# Fitting a minibinder to a Knr4/Smi1-like domain

How does a small helical protein cover a surface where aromatic rings, charged side chains and exposed backbone lie side by side? Burying nonpolar surface is favorable, but every polar group stripped of water needs a new partner. That is the problem posed by our target, a Knr4/Smi1-like domain-containing protein from Erysipelotrichaceae.

The target sequence: MLNELKEIEMLYMQGQKRYDEVELHPKIMQFYLKEAPVSDIEYQDVKDLMGFAFPKDLEEFYTYKNGSSSLEVVVTSKDRRYRILPLAAIIELKMYFQNKEEKNVSGKGYANIEQPNWIAFGASEDGSFLLLDTTTNDILEYQFGEQVTVEKIADNLTQLFVQTIPKLKELL

Our starting minibinder, 64 residues long: MKAEDVEKLRRRFERSDLSPRIRRNGRRLFRSYDKDPDAVSPEILIAQVSFIMQFDAEDRRRAQ

Co-folded model of the target and the binder:
Amino acid sequence: MLNELKEIEMLYMQGQKRYDEVELHPKIMQFYLKEAPVSDIEYQDVKDLMGFAFPKDLEEFYTYKNGSSSLEVVVTSKDRRYRILPLAAIIELKMYFQNKEEKNVSGKGYANIEQPNWIAFGASEDGSFLLLDTTTNDILEYQFGEQVTVEKIADNLTQLFVQTIPKLKELL
Amino acid sequence: MKAEDVEKLRRRFERSDLSPRIRRNGRRLFRSYDKDPDAVSPEILIAQVSFIMQFDAEDRRRAQ
């Protein structure tokens, strides 16, 4: 995972250099993950609040950086770009959605991200989400549009980053 | 999650200084919710809009 993340950061830095060389209005932006790692204390609080083991793949990411608010580290085969949410946002979403099962849910099948084994950990500017299935490590894409669809896009988080690298080479 | 919370977020969204792309995306999210509020729960809408506003704020901070 870490090697893939570092390569993604490098591809953005290389793309920014080319952009700066040809742009008349260059603004130097940081195209690397600048978030601080999650502390052991913060991570222990997550485990206590979630009531189940936090997925190892997510733990590996958050031990490196607390999300990717500064950088879209995932690009899907449909060219949708995602940022990884800070750990506090993941917990808030999970706890928030778990408490509404019987009140106001229309029951749209996969349209509802309130499934007990799903963790929403990534978000796009178009309102789509990345989900991790805690029972399989599958990565799912909750695609927002005229109809909401959910589909498996990777076998685990590391493979999602592996798939992103060639997409970024095309786009940057 | 109540209709009040959605309307509170809508007012905050409309008053915020947002990039044109984020404003367009947020308005589309609200339109989809308004068209069929049973298809998109208010909780999902609030999360969607809150995150894109957060992303826009982070991008502005980085550009400064």

All the structures and binding effects we discuss are computed predictions, not measurements. A script picks the substitutions, always in the binder, and each design is compared with its parent, the best design so far.

## 1. E43->F

We begin in helix 3 with E43->F, which performs about as well as the parent in silico. The glutamate lies against target Y96, F97 and K100. Phenylalanine keeps both aromatic neighbors and trades the lysine for target L93. The greasier contact brings no clear gain, so E43 stays.

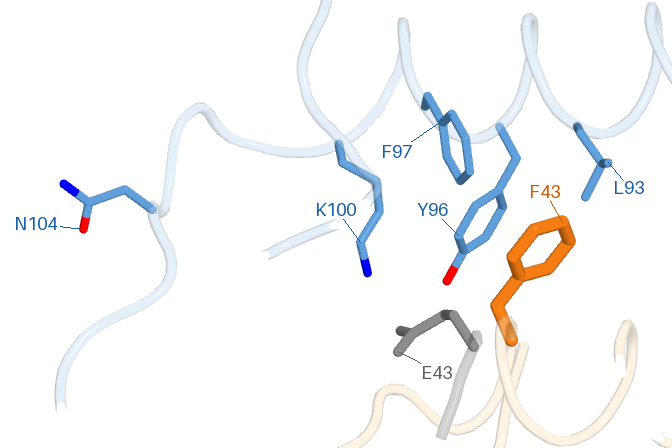
E43->F, with the old side chain gray, the new one orange, and target residues including L93, Y96 and F97 blue. Throughout, dashed lines are the polar contacts of just the one model drawn; only those that persist from model to model count as bonds in the text.

## 2. N25->D and R62->K

With N25->D and R62->K, the design underperforms badly in silico. In the parent, N25 on helix 2 hydrogen-bonds to the backbone of target E125, while R62 on helix 3 rests against target K34 and S70. The variant has no reliable modelled placement. Putting an aspartate beside an acidic loop is a plausible cause, but we cannot separate the two substitutions.

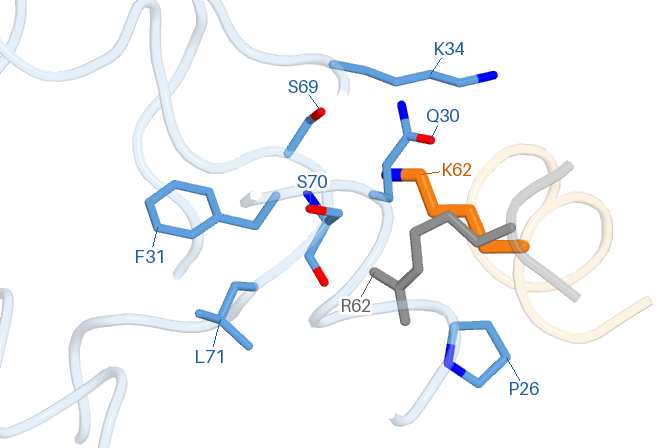
R62->K near target K34, S69 and S70.

## 3. F55->Y

F55->Y adds just a hydroxyl, and the design underperforms in silico. Either ring reaches from helix 3 to target R83 and A123, although binder Q48 now loses target F144, and binder M1 loses target Y96. The hydroxyl may be awkward to bury, but the local contacts do not explain the result.

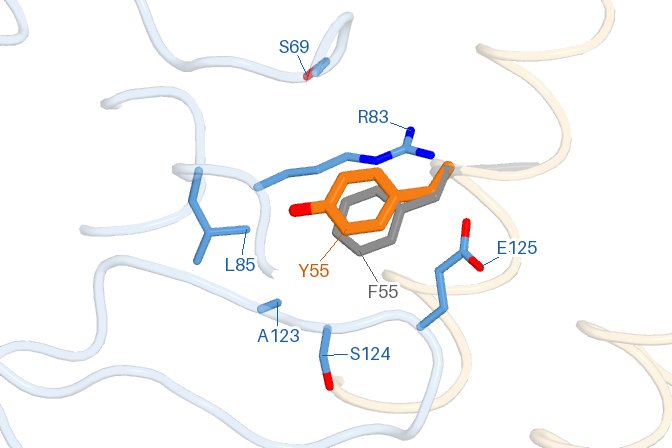
F55->Y beside target R83, L85 and A123.

## 4. R28->F, A39->K and D59->Q

Together, R28->F, A39->K and D59->Q underperform by a wide margin in silico. Binder R28 and A39 have little contact with the target in the parent, whereas D59 forms a salt bridge with target R83. Neutral glutamine cannot replace that charge pair. This may matter, but with three changes and no dependable model of the complex, the cause stays open.

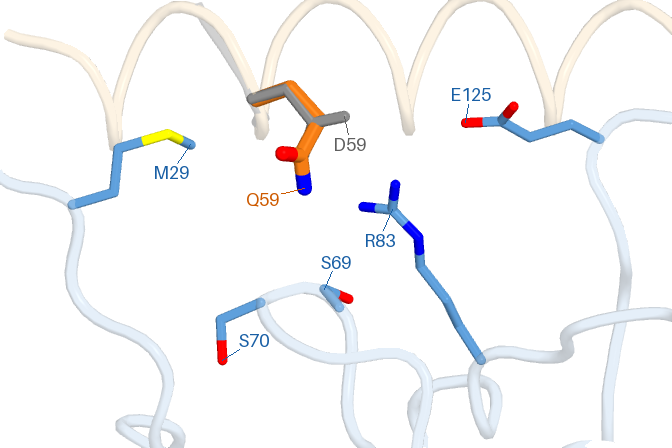
D59->Q, overlaid on the parent's pose, near target S70, R83 and E125.

## 5. F51->W and D59->W

Next come F51->W and D59->W, and this design greatly underperforms in silico. F51, on helix 3, normally nestles among target L85, A89, L93, A123 and F129. Tryptophan may be too large for that hydrophobic pocket, and the salt bridge from D59 is again sacrificed. No trustworthy bound arrangement emerges to show where either new ring goes.

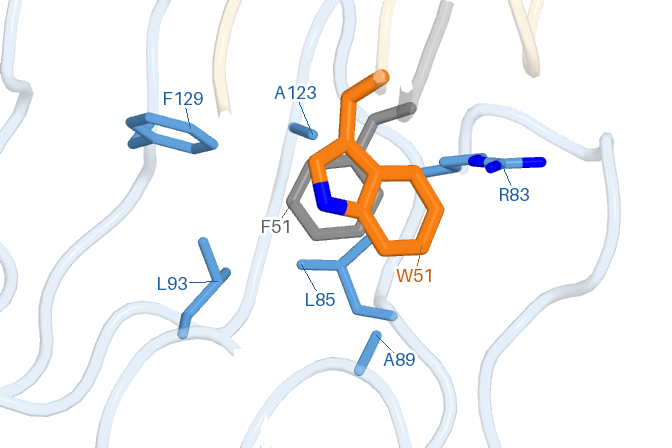
F51->W among target L85, A89, L93 and F129.

## 6. R21->E, I44->L and F55->I

The design carrying R21->E, I44->L and F55->I underperforms severely in silico. Reversing the charge at position 21 turns a salt bridge with target E125 into a likely repulsion. L44 keeps target F97 and I113 and adds Y142, while I55 keeps target R83 but loses A123. The charge reversal and the missing ring are both reasonable suspects.

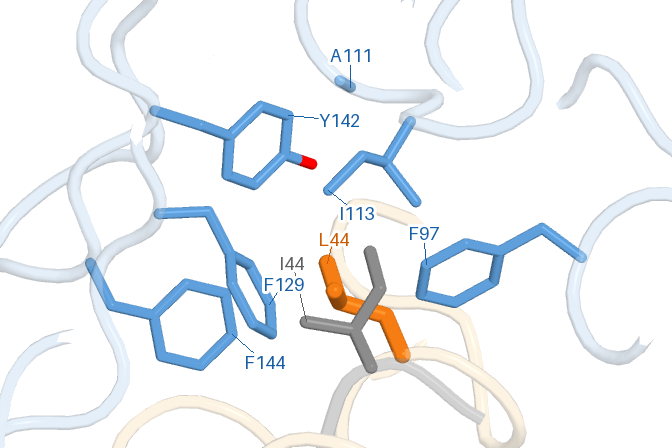
I44->L beside target F97, I113 and Y142.

## 7. M1->T, I22->K and Q48->Y

Combining M1->T, I22->K and Q48->Y gives a design that strongly underperforms in silico. In the parent, M1 touches target Y96, I22 touches target E125, and Q48 sits against target G127, F129 and F144. A rigid tyrosine might crowd that last site, although the variant's placement is too uncertain to tell. Our parent is still the starting design.

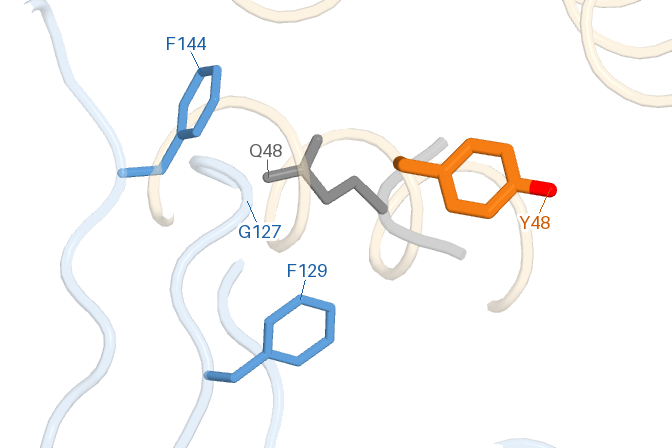
Q48->Y, overlaid on the parent's pose, with target G127, F129 and F144.

## 8. Q48->A

Q48->A, in helix 3, outperforms the parent in silico and is carried forward. Alanine gives up a hydrogen bond to the backbone of target G127 but still meets that residue, F129 and F144. Elsewhere, binder S32 gains a hydrogen bond to the backbone of target G145, and binder N25 and I44 reach target D126 and Y142, respectively. Perhaps the glutamine's bond does not repay the cost of burying its amide.

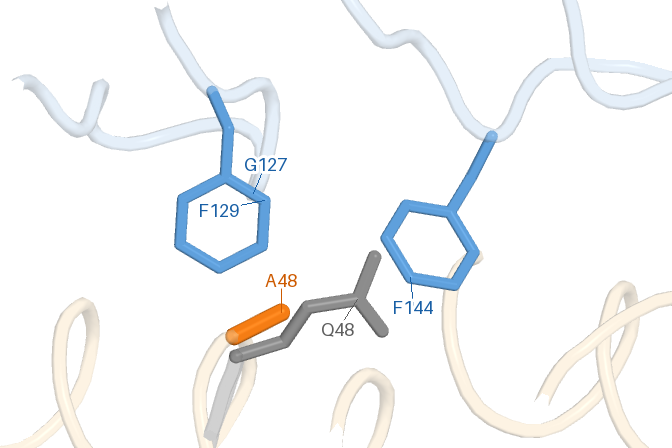
Q48->A facing target G127, F129 and F144.

## 9. A48->V

At the same position, A48->V underperforms heavily in silico. Valine retains target G127 and F129 but loses F144, which binder L45 now contacts. Since valine branches right beside the backbone, it may fit both the helix and this site poorly. We keep alanine.

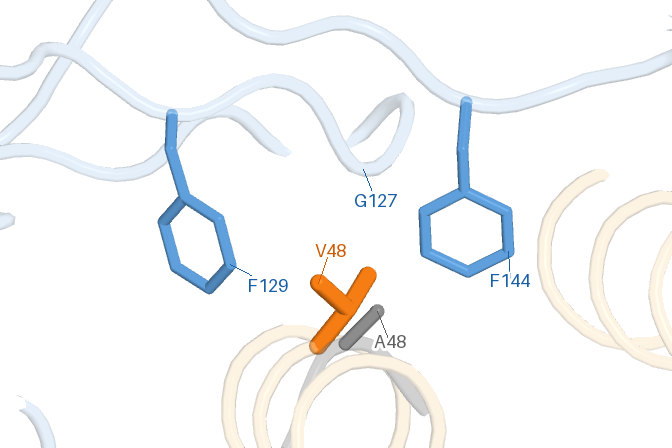
A48->V against target G127, F129 and F144.

## 10. L45->V, E58->D and R62->Q

L45->V, E58->D and R62->Q shorten three side chains on helix 3, and the result underperforms in silico. Position 45 only grazes target F144 either way. D58 loses the glutamate's faint contact with target S69 and R83, and position 62 moves from target S70 to F31. These small shifts offer no clear explanation.

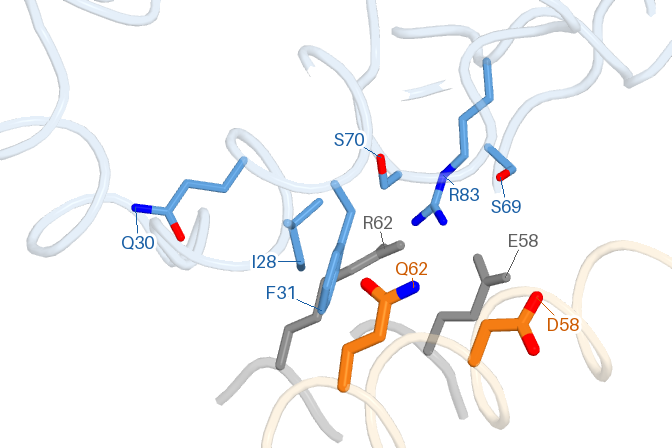
R62->Q and E58->D near target F31, S69, S70 and R83.

## 11. S32->T, L45->F and R62->A

With S32->T, L45->F and R62->A, the design outperforms its parent in silico, and all three are kept. On helix 2, threonine preserves serine's hydrogen bond to the backbone of target G145 and adds packing against target F144 and Q147, as an extra methyl group might allow. F45 still only brushes target F144, and A62 exchanges target S70 for F31. The backbone of binder S41 also gains a hydrogen bond to target E114. No single substitution can take the credit.

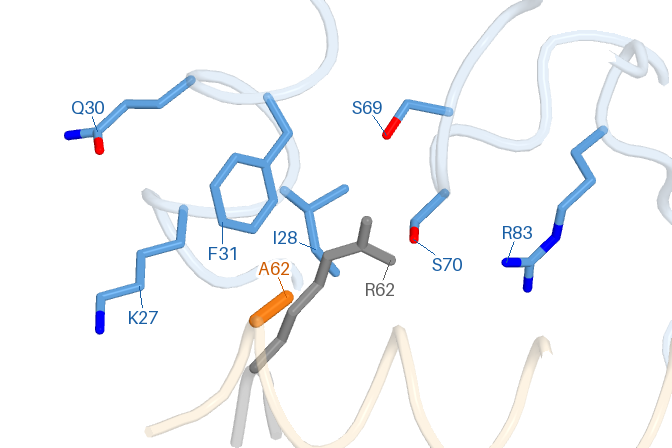
R62->A near target F31 and S70.

## 12. A39->V

In the loop before helix 3, A39->V roughly matches the parent in silico. Alanine lightly touches target Y110 and I113, whereas valine settles against target V148. Binder D59 meanwhile loses a hydrogen bond to target S70, so gain and loss may cancel. A39 stays.

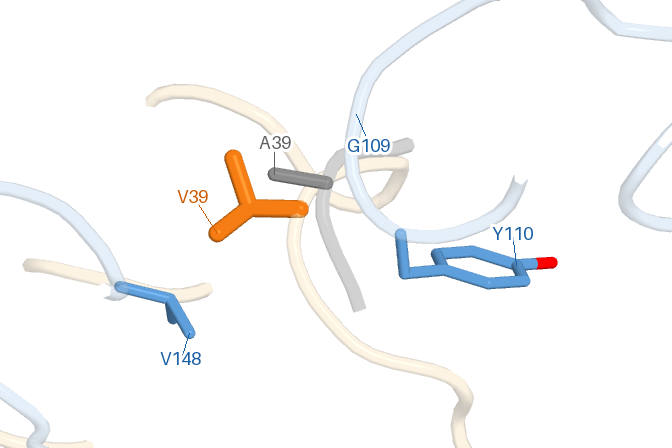
A39->V beside target G109, Y110 and V148.

## 13. A48->P and A63->K

The pair A48->P and A63->K underperforms sharply in silico. Position 63 leaves target H25 for a salt bridge with target E23, but P48 loses target F144, and hydrogen bonds from binder T32 and S41 disappear. Proline lacks the backbone hydrogen that a helix uses, so distortion of helix 3 is a plausible reading.

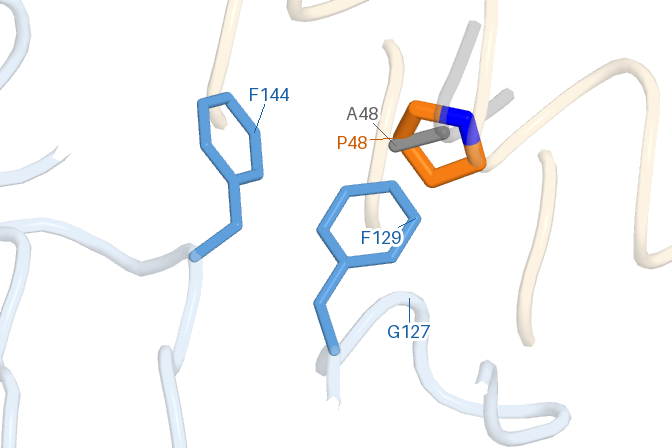
A48->P next to target G127, F129 and F144.

## 14. A39->N and I44->S

When A39->N accompanies I44->S, the design underperforms by a large margin in silico. A39 is peripheral, but the parent's I44 lies among target Y96, F97, E114 and Y142. A small polar serine would probably leave that largely aromatic patch uncovered. This remains an inference, since the variant cannot be placed with confidence.

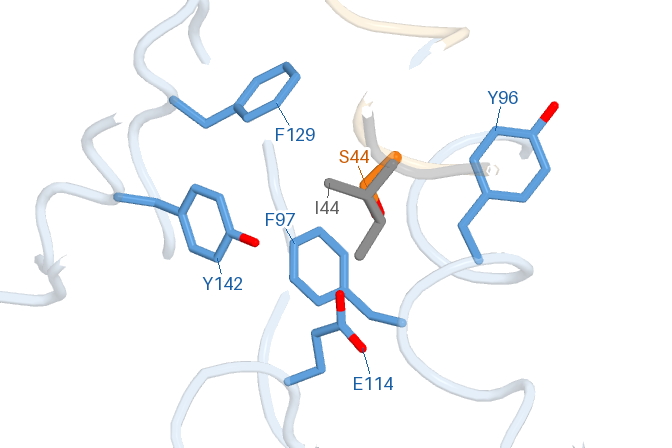
I44->S, overlaid on the parent's pose, among target Y96, F97, E114 and Y142.

## 15. L29->W, E43->S and F51->Y

L29->W, E43->S and F51->Y together underperform drastically in silico. In the parent, L29 meets target G127 and F144, E43 meets target Y96, and F51 fills its hydrophobic pocket. Added bulk on helix 2 or a buried hydroxyl could be responsible, but we have no convincing complex to inspect.

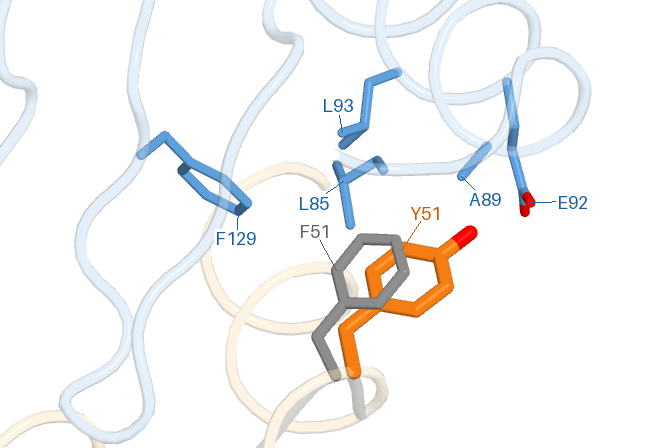
F51->Y, overlaid on the parent's pose, with target L85, A89, L93 and F129.

## 16. F55->L and E58->L

Introducing two leucines, F55->L and E58->L, makes the design underperform in silico. F55 spans target R83, L85, A123 and S124, while L55 reaches only the arginine. L58 rests on target S69, in place of the glutamate's glancing contacts with target S70 and R83, and binder D59 loses its hydrogen bond to target S70.

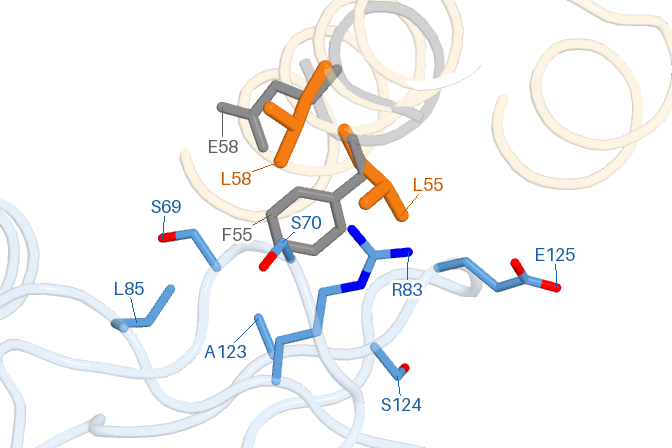
F55->L and E58->L near target S69, R83, L85 and A123.

## 17. F55->L

On its own, F55->L also underperforms in silico. Again leucine keeps only target R83, and nearby binder F51 shifts away from target A89 and L93 toward A123. Here the substitution is isolated, which suggests that the flat ring both covers its own patch and helps seat its neighbor. F55 stays.

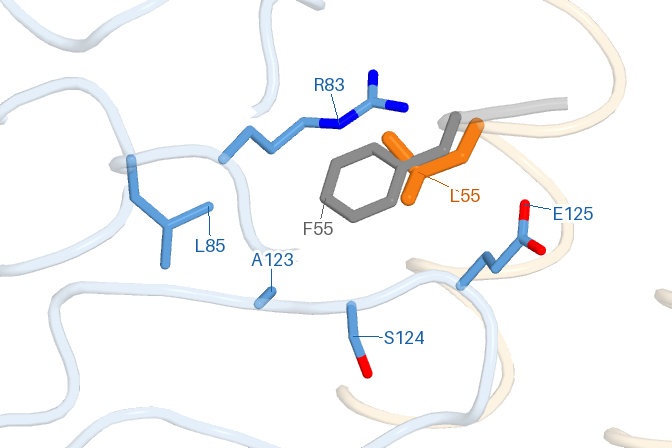
F55->L beside target R83, L85, A123 and S124.

## 18. S41->N and A48->M

The design with S41->N and A48->M outperforms in silico and becomes the parent. N41 gives up serine's hydrogen bonds to target E114. M48 keeps target G127, F129 and F144 and extends to Y142. Binder Y33 and F45 now lean on target F144, while binder L29 withdraws and T32 loses its hydrogen bond. Flexible, unbranched methionine may fit where valine does not, though its effect is not separated from that of N41.

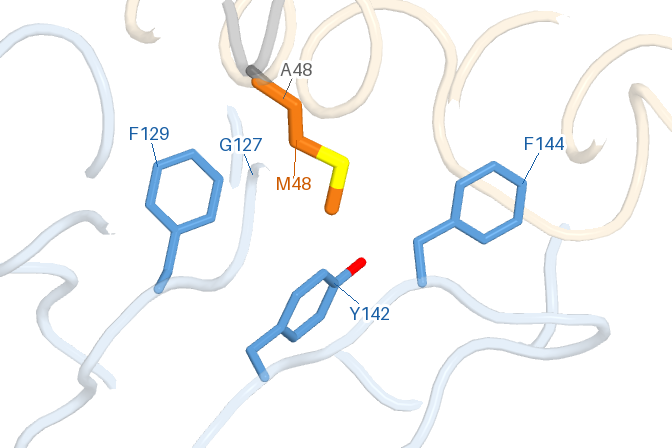
A48->M among target G127, F129, Y142 and F144.

## 19. F51->L and F55->G

Removing two rings with F51->L and F55->G yields a design that underperforms in silico. L51 keeps target L93 and F129, trades A89 for L85, and gains a backbone hydrogen bond with target R83. G55 scarcely reaches the target, and binder D59 loses its salt bridge. Lost packing and glycine's tendency to loosen helices may both contribute.

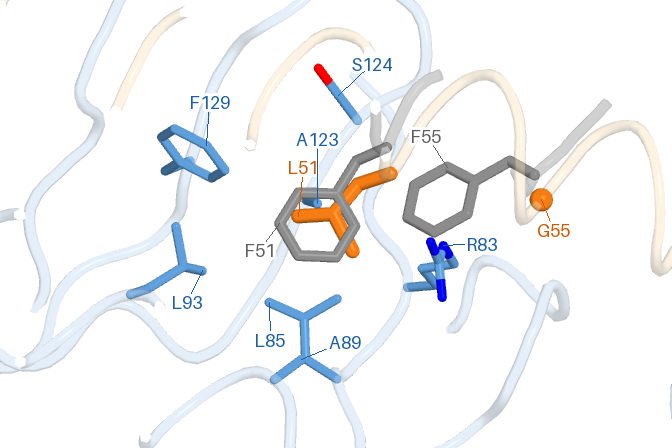
F51->L and F55->G near target R83, L85, L93 and F129.

## What this target wants from a binder

The best design overall is design 18, which far outperforms the start in silico. It carries S32->T, S41->N, L45->F, Q48->M and R62->A.

Its sequence: MKAEDVEKLRRRFERSDLSPRIRRNGRRLFRTYDKDPDAVNPEIFIAMVSFIMQFDAEDRRAAQ

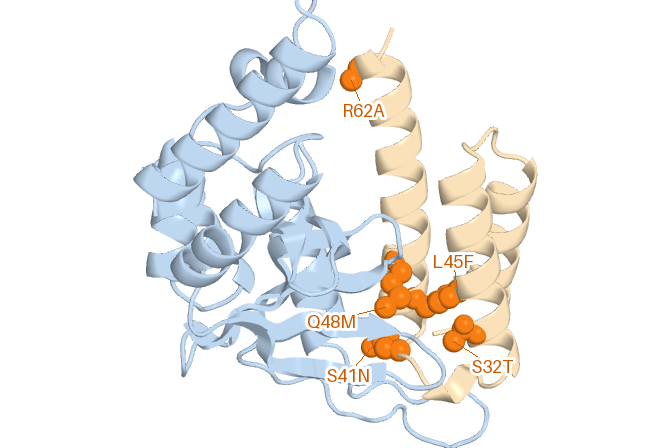
The whole final complex, with the target pale blue, the binder pale orange, and side chains that differ from the start as orange spheres.

The predictions favor a nonpolar face along helix 3. In the confidently modelled final interface, binder I44 meets target F97 and Y142, F51 sits among target A89, L93 and F129, and F55 covers target R83, L85 and A123. Phenylalanine is preferred at 55 over both tyrosine and leucine. It also looks safest at 51, although that position only ever changes alongside others. Position 48 appears to want a nonpolar, unbranched, helix-friendly residue such as alanine or methionine, with binder T32, Y33, V40 and F45 gathering around target F144.

Around this core, the predictions favor keeping complementary polar groups: binder R21 opposite target E125, binder N25 bonded to that residue's backbone, and binder D59 opposite target R83. Positions 39 and 43 each tolerate a larger nonpolar surface without clear benefit.

The clearest things to avoid are valine at 48 and loss of the phenylalanine at 55. The combined substitutions also argue, less directly, against proline or tyrosine at 48, serine at 44, larger rings at 51, and new acidic side chains facing target E125.